# Side-chain changes in a minibinder against DjlA

A histidine stands among the leucines, valines and alanines of the binding site, offering a hydrogen-bonding ring on a largely nonpolar surface. It belongs to the target, the DnaJ-like protein DjlA from the PVC group, which faces a 66-residue helical minibinder. All structures and outcomes here are computed predictions, and none comes from an assay.

Target sequence: MVNPWVTGAMGWAFGGPLGGLIGYAAGTLINALAENATKAAKPPPRPPRPAPRASAGADRHNFAVSLLALTAAMMQADGRAMRSELIVAQKFFIQQFGRNLAQTLMPILRDLLREEIPVEIVCRQIRANMSNPQRLTLLHYLYSLAYADGHLHPNEERLLDLIARTLGIRPADRDSIAAMFAPRGDKYADYRVLEVAPDATDDEIRKAYRRLSMKHHPDKVATLGPEFQRAATEKFQRINAAYSAIKKARGMT

Starting binder sequence: SPPSPEEQRERLVLAKLHIRVAFDQSKLNQPGPLLKFVEMIATVLRQLFGRNPDAEAFIAKLYAEA

Predicted complex (target, then binder):
């Protein structure tokens, strides 16, 4: 017989079963509200269902929690310009979740700013519960938040490095995302976007472009809603632009 | 082995965040099940955190809001 708290402690390494358990309980409540509304007159008993399937509601809940926690951690790392970061975060929450849900999330974010955020636990839960394209899109948002005032502060850079590592994002993928925010005049940013060295051969550049176009295609996040698709489309378009610029500069065909 | 007090604190912060997001969403669809939801959450939090004063204060807030 397995002690549930021993298995719970072991499951912590795979993305925080506490978060999943509470998210499952919340989903059960939402389903019960919907069922009660439709069964005012009384239906027959239903057979028990098989093990729960992943649902869009659970994924949306887990993403909202992850976004709140990591947004709060990024804003705490900076300590200044809190008002401008709140404005950026509010705009992003509206884009991602719509105005109604965003209105419920913003007071929660403000309250979170007074807490010590368990970043490593949050990132382990994200890694266990979200696909690599979803994790890359989340990191892209965090970079855009950090650059809200036009600068990347050293504390925010260190936190972004920790988040990227703990999410299991490859250094080349992190550098490619960071290159999207490179200052004007950085002549090697396009090469970093394609994850190649500046002295890469034309064939290496073509292969990198094909691989990245498949990996970052907006269809990879289509089920998450239009806000995720916009972020993925931005990365995909930046990859295309980088390739076109390199082709022109080198005279590739 | 049991989690350290710091790990317990960190887990409680995350638990409260998950619960707050779920509760505030469910509150838009009043009424009825909110009280049962809070009772279920109180049971789970007490099982996981025992007599933690921060958890009990949070549970009390949820009951007051239900």
């Amino acid at each position: 017989m397995v002690n549930p708290w021993v298995t719970g402690a072991m499951g912590w390494a795979f993305g925080g079963p506490l978060g999943g358990l509470i998210g499952y309980a919340a989903g059960t409540l939402i389903n019960a509200l919907a069922e009660n509304a439709t069964k005012a007159a009384k239906p027959p008993p239903r057979p028990p269902r098989p093990a729960p399937r992943a649902s869009a509601g659970a994924d949306r809940h887990n993403f909202a929690v992850s976004l709140l926690a990591l947004t709060a951690a990024m804003m705490q790392a900076d300590g200044r310009a809190m008002r401008s970061e709140l404005i950026v975060a509010q705009k992003f929450f509206i884009q991602q979740f719509g105005r109604n849900l965003a209105q419920t999330l913003m007071p929660i974010l403000r309250d979170l700013l007074r807490e010590e955020i368990p970043v490593e636990i949050v990132c382990r839960q994200i890694r266990a519960n979200m696909s690599n394209p979803q994790r890359l899109t989340l990191l892209h948002y965090l970079y855009s938040l950090a650059y809200a005032d036009g600068h990347l502060h050293p504390n925010e850079e260190r936190l972004l490095d920790l988040i990227a590592r703990t999410l299991g994002i490859r250094p080349a993928d992190r550098d490619s995302i960071a290159a999207m925010f490179a200052p004007r005049g950085d002549k090697y940013a396009d090469y970093r976007v394609l994850e190649v060295a500046p002295d890469a051969t034309d064939d290496e550049i073509r292969k990198a472009y094909r691989r990245l176009s498949m990996k970052h295609h907006p269809d990879k996040v289509a089920t998450l809603g239009p806000e995720f698709q916009r972020a993925a489309t931005e990365k995909f378009q930046r990859i295309n632009a980088a390739y076109s610029a390199i082709k022109k500069a080198r005279g590739m065909t | 082995s049991p989690p350290s007090p710091e790990e317990q604190r960190e887990r409680l912060v995350l638990a409260k965040l998950h619960i707050r997001v779920a509760f505030d969403q469910s509150k838009l669809n009043q009424p009825g099940p909110l009280l049962k939801f809070v009772e279920m959450i109180a049971t789970v939090l007490r099982q996981l955190f025992g007599r933690n004063p921060d958890a009990e204060a949070f549970i009390a807030k949820l009951y007051a809001e239900a």

That histidine is target H61. Each trial changes the template, meaning the best binder so far, and is compared with it.

## Trial 1: V13H, L17V and S26F

With V13H, L17V and S26F together, predicted affinity decreases sharply. In the template's first helix, V13 rests on target P118, L17 sits among target V65, L68, A69 and L112, and S26 has no consistent partner. The variant cannot be placed reliably. Shortening the leucine may underfill its hydrophobic patch, but any of the three changes could be responsible, and none is kept.

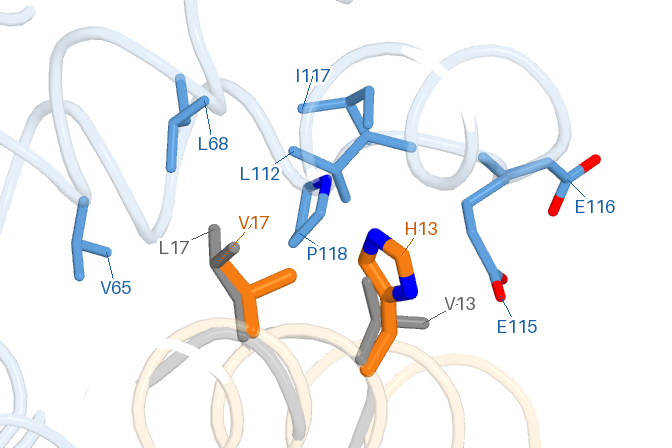
L17V and V13H overlaid on the template's pose near target V65, L68, L112 and P118, with old side chains gray, new ones orange and target residues blue. Only one of the repeated predictions is pictured each time, with dashes for its possible hydrogen bonds; the text counts only contacts that most of the models share.

## Trial 2: R20I

The predicted effect of R20I is strongly negative. Binder R20, in helix 1, lies against target I108, and its replacement leaves no dependable binding geometry. A nonpolar neighbor might seem to suit isoleucine, but arginine's reach or charge probably matters here. R20 stays.

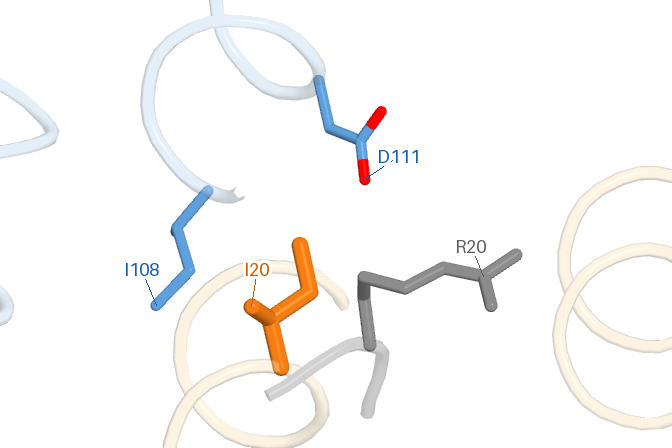
R20I beside target I108 and D111.

## Trial 3: I19V

I19V leaves predicted affinity about level. Binder I19 makes no lasting target contact from helix 1, and valine only grazes target I22. Losing one carbon seems to cost little at such a loosely engaged position, and the template is unchanged.

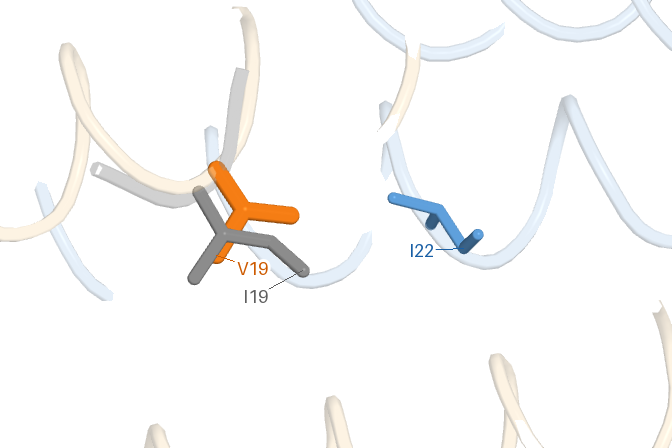
I19V beside target I22.

## Trial 4: L14H

L14H is far inferior by the score. Binder L14 nestles against target I121 and V122, while the histidine variant has no trustworthy placement. A polar ring is probably a poor match for these aliphatic side chains, so leucine remains.

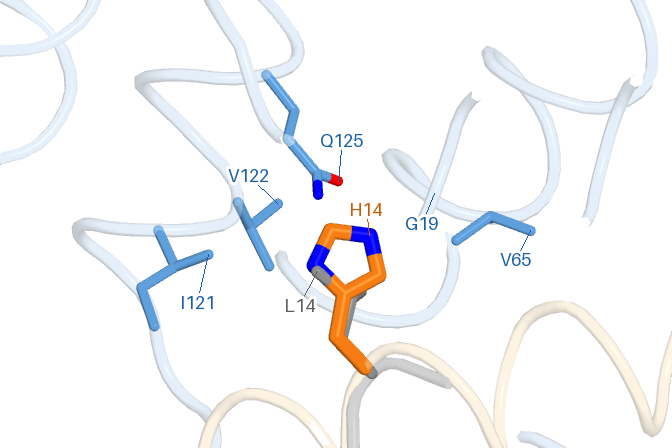
L14H overlaid on the template's pose near target V65, I121 and V122.

## Trial 5: S26I

Predicted affinity increases with S26I. Where serine has no regular partner, isoleucine reaches from late in helix 1 to target A25. The binder also shifts, bringing its L14 onto target F14, its F37 onto target A25 and its I41 onto target L21. A nonpolar side chain appears to seat both binder helices better against this hydrophobic stretch. S26I enters the template.

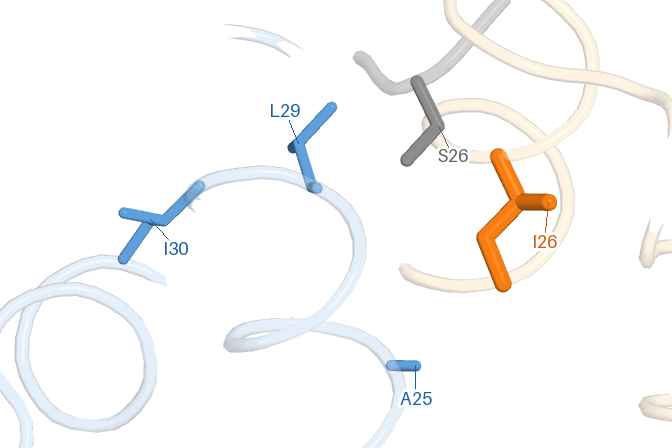
S26I with target A25, L29 and I30.

## Trial 6: H18M

H18M brings a large decrease in predicted affinity. Binder H18, midway along helix 1, hydrogen-bonds to target H61 and touches target F14, I22 and V65. With methionine, no convincing complex emerges. Its side chain can pack but is a poor hydrogen-bond partner, which may explain the loss. The change is dropped.

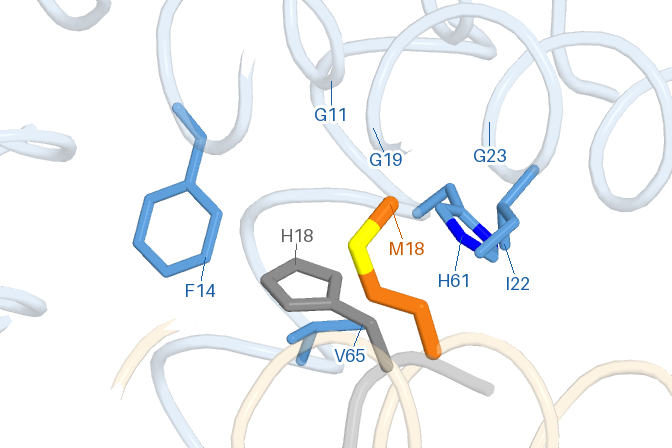
H18M among target F14, I22, H61 and V65.

## Trial 7: I41A

I41A has a positive predicted effect. In helix 2, binder I41 presses on target L21, which alanine only brushes. Helix 1 meanwhile gains contacts: binder R11 with target F14, binder H18 with target L18, and binder I19 with target L21. Removing bulk from one helix may let the other settle closer. I41A is carried forward.

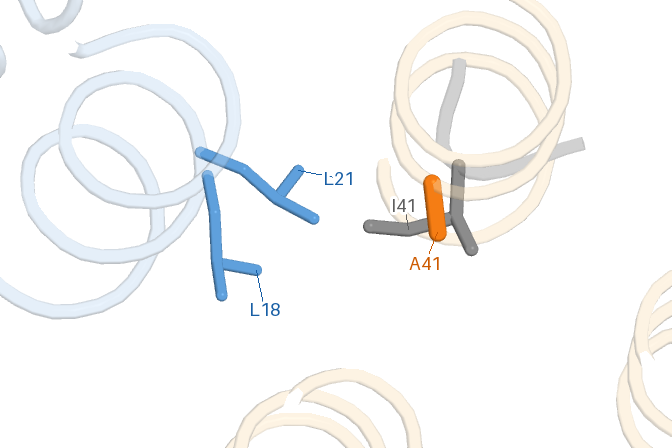
I41A beside target L18 and L21.

## Trial 8: E7I

E7I is essentially tied with the template by the score. Binder E7, early in helix 1, skims target I121, and isoleucine finds no stable contact. The added hydrophobic surface apparently goes unused, and E7 is retained.

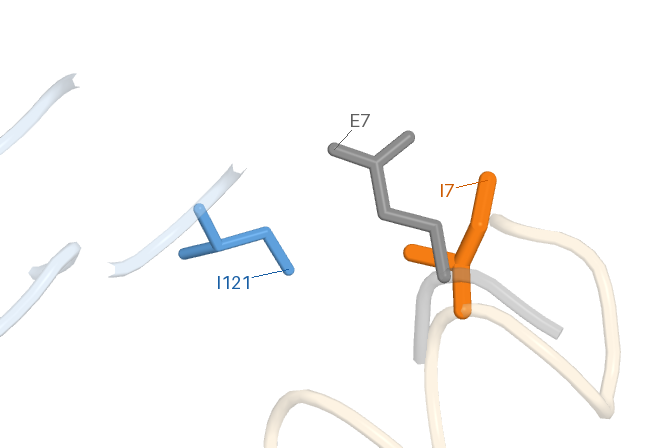
E7I near target I121.

## Trial 9: R11V, A22V and I26L

The combined predicted effect of R11V, A22V and I26L is neutral. Binder position 11 trades target F14 for A9, position 22 meets target I22 and A25 more firmly, and position 26 keeps target L29 but loses A25.

Elsewhere, binder L14 gains target I121, and binder L48 and F49 gain target W12. Binder I19, Q30 and P33 lose target L21, A32 and T28, respectively. These gains and losses may cancel, though the individual effects cannot be separated. The template stands.

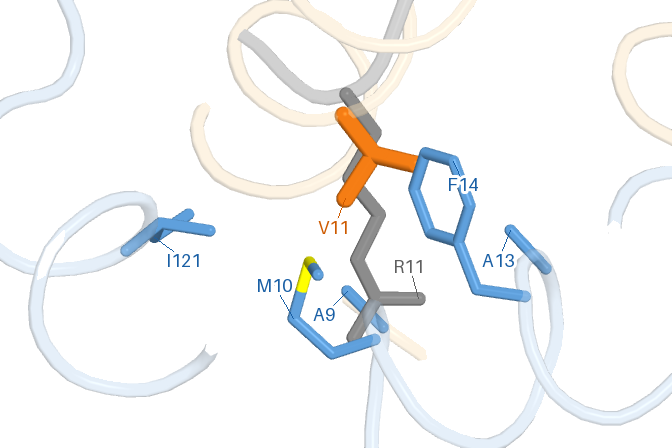
R11V with target A9, F14 and I121.

## Trial 10: I26S

Predicted affinity decreases when I26S restores the starting serine. Isoleucine's contacts with target A25 and L29 disappear and the binder moves, separating its R11 from target F14, its V21 from target L105 and its Q25 from target L101. As in trial 5, nonpolar bulk here seems to steady the wider interface. I26 stays.

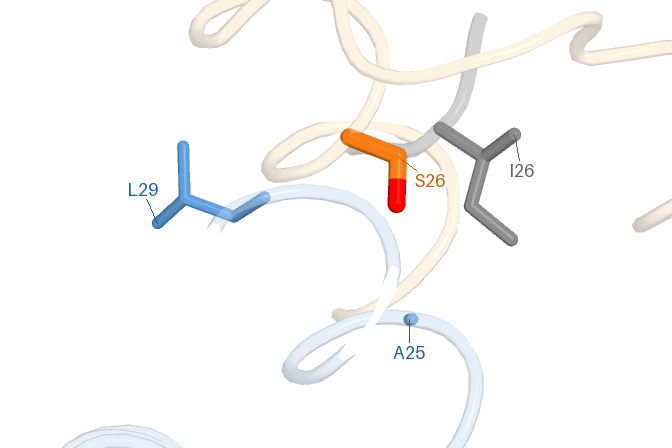
I26S beside target A25 and L29.

## Trial 11: E10K, H18S and L28K

The variant with E10K, H18S and L28K is superior by the score. Binder K10 keeps glutamate's contact with target P118 and adds I121. Binder S18 gives up histidine's packing against target L18, I22 and N62, but retains V65 and the hydrogen bond to H61, adding a backbone hydrogen bond to that same residue. Binder L28 hardly reaches the target, whereas K28 hydrogen-bonds to target Q103 and the backbone of N100. Binder L14 also picks up target W12.

Set beside H18M, this suggests that hydrogen bonding matters more than size at position 18. No single change can claim the gain, and all three join the template.

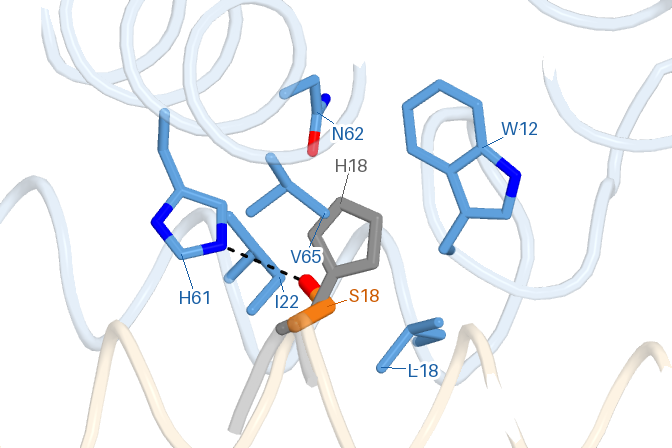
H18S among target L18, I22, H61, N62 and V65.

## Trial 12: L14S

With L14S, predicted affinity decreases steeply. Binder L14 now lies against target W12 and V122, and the serine variant yields no reliable pose. Both a large and a small polar replacement have fared badly, which points to a need for hydrophobic packing. Leucine is kept.

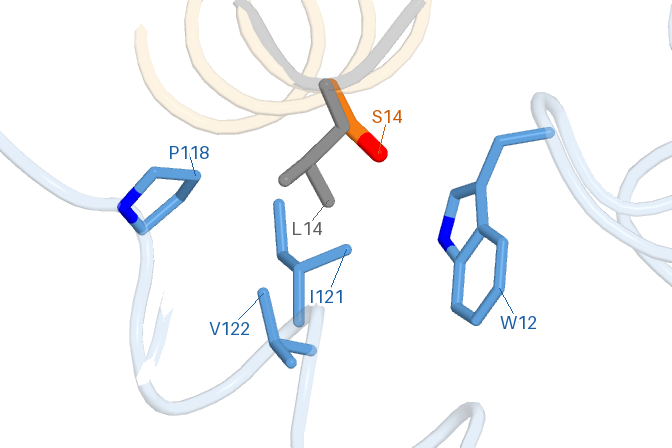
L14S overlaid on the template's pose near target W12, I121 and V122.

## Trial 13: V13L

V13L makes no appreciable difference to predicted affinity. Binder V13 touches target P118, while the longer leucine leans on target E115. One contact seems to substitute for the other, and valine remains.

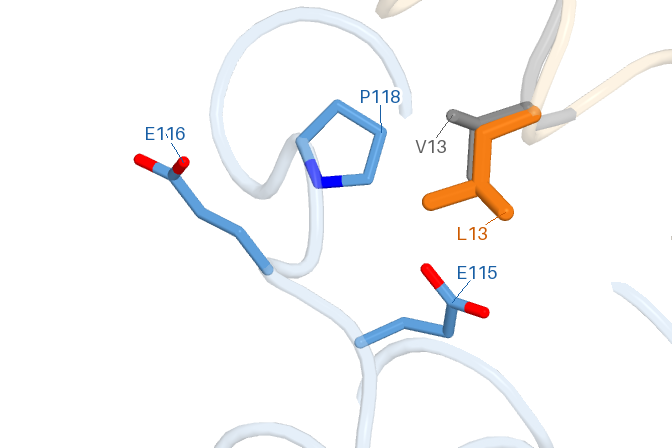
V13L with target E115, E116 and P118.

## Trial 14: R11F

By the score, R11F is on a par with the template. Binder R11 now rests on target W5. Phenylalanine keeps that contact and adds target V6, A9 and I121, but binder L14 loses target W12 and binder L17 loses target A69. Looser packing at these leucines may offset the ring's gains. The change is not adopted.

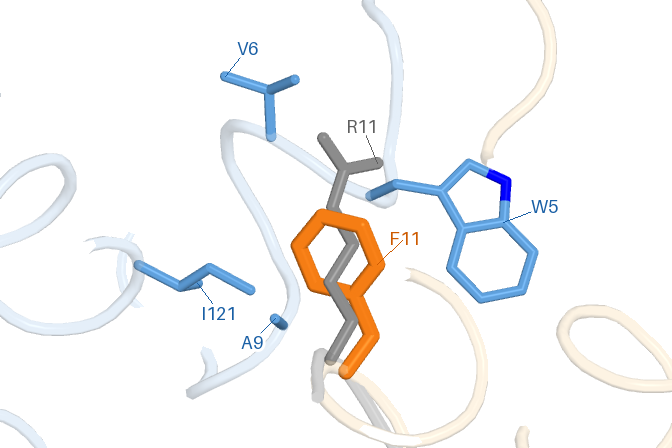
R11F among target W5, V6, A9 and I121.

## Trial 15: K36L

Predicted affinity holds roughly steady with K36L. Binder K36, in helix 2, lies along target Y24, which leucine scarcely reaches. This contact probably contributes little, and the template keeps lysine.

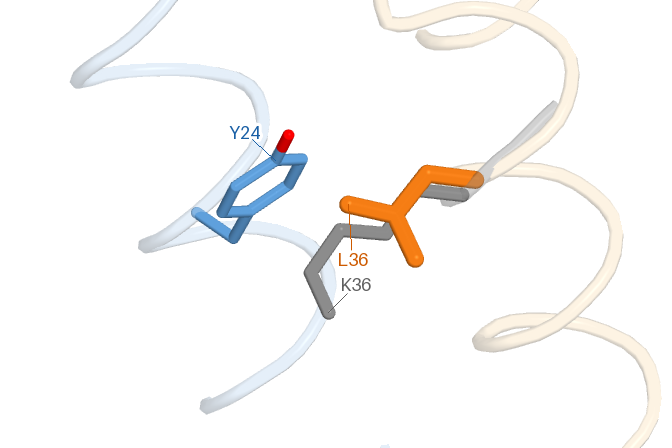
K36L beside target Y24.

## The resulting design

The best design is the trial 11 template, carrying E10K, H18S, S26I, L28K and I41A. It is far superior to the start by the score, and its interface is predicted with confidence.

Final binder sequence: SPPSPEEQRKRLVLAKLSIRVAFDQIKKNQPGPLLKFVEMAATVLRQLFGRNPDAEAFIAKLYAEA

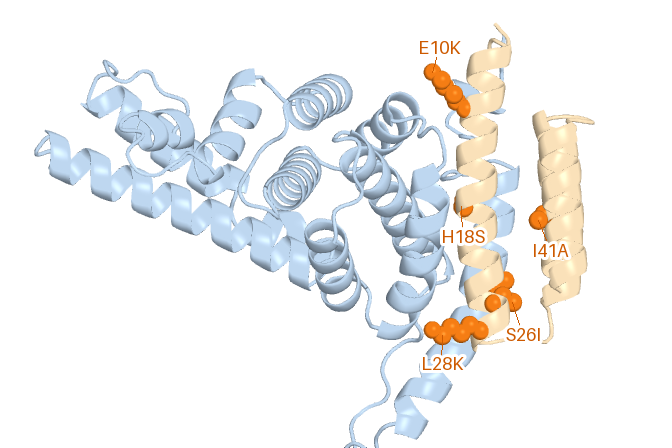
The whole final complex, with the target pale blue, the binder pale orange and side chains that differ from the start as orange spheres.

## What this target wants from a binder

The predictions favor an interface carried mainly by binder helix 1. They prefer leucine at 14 against target W12 and V122, a hydrogen-bonding side chain at 18 for target H61, arginine at 20 along target I108, and a hydrophobic residue such as isoleucine at 26 against target A25 and L29. In helix 2, small alanine is preferred at 41, opposite target L21. Binder L17, K10 and K28 also fit the modelled interface, though their positions are tested only in combinations.

The changes to avoid are polar residues at 14, methionine at 18, isoleucine at 20, serine at 26 and isoleucine's bulk at 41. Extra hydrophobicity at binder positions 7, 11, 13 and 36 brings no predicted benefit.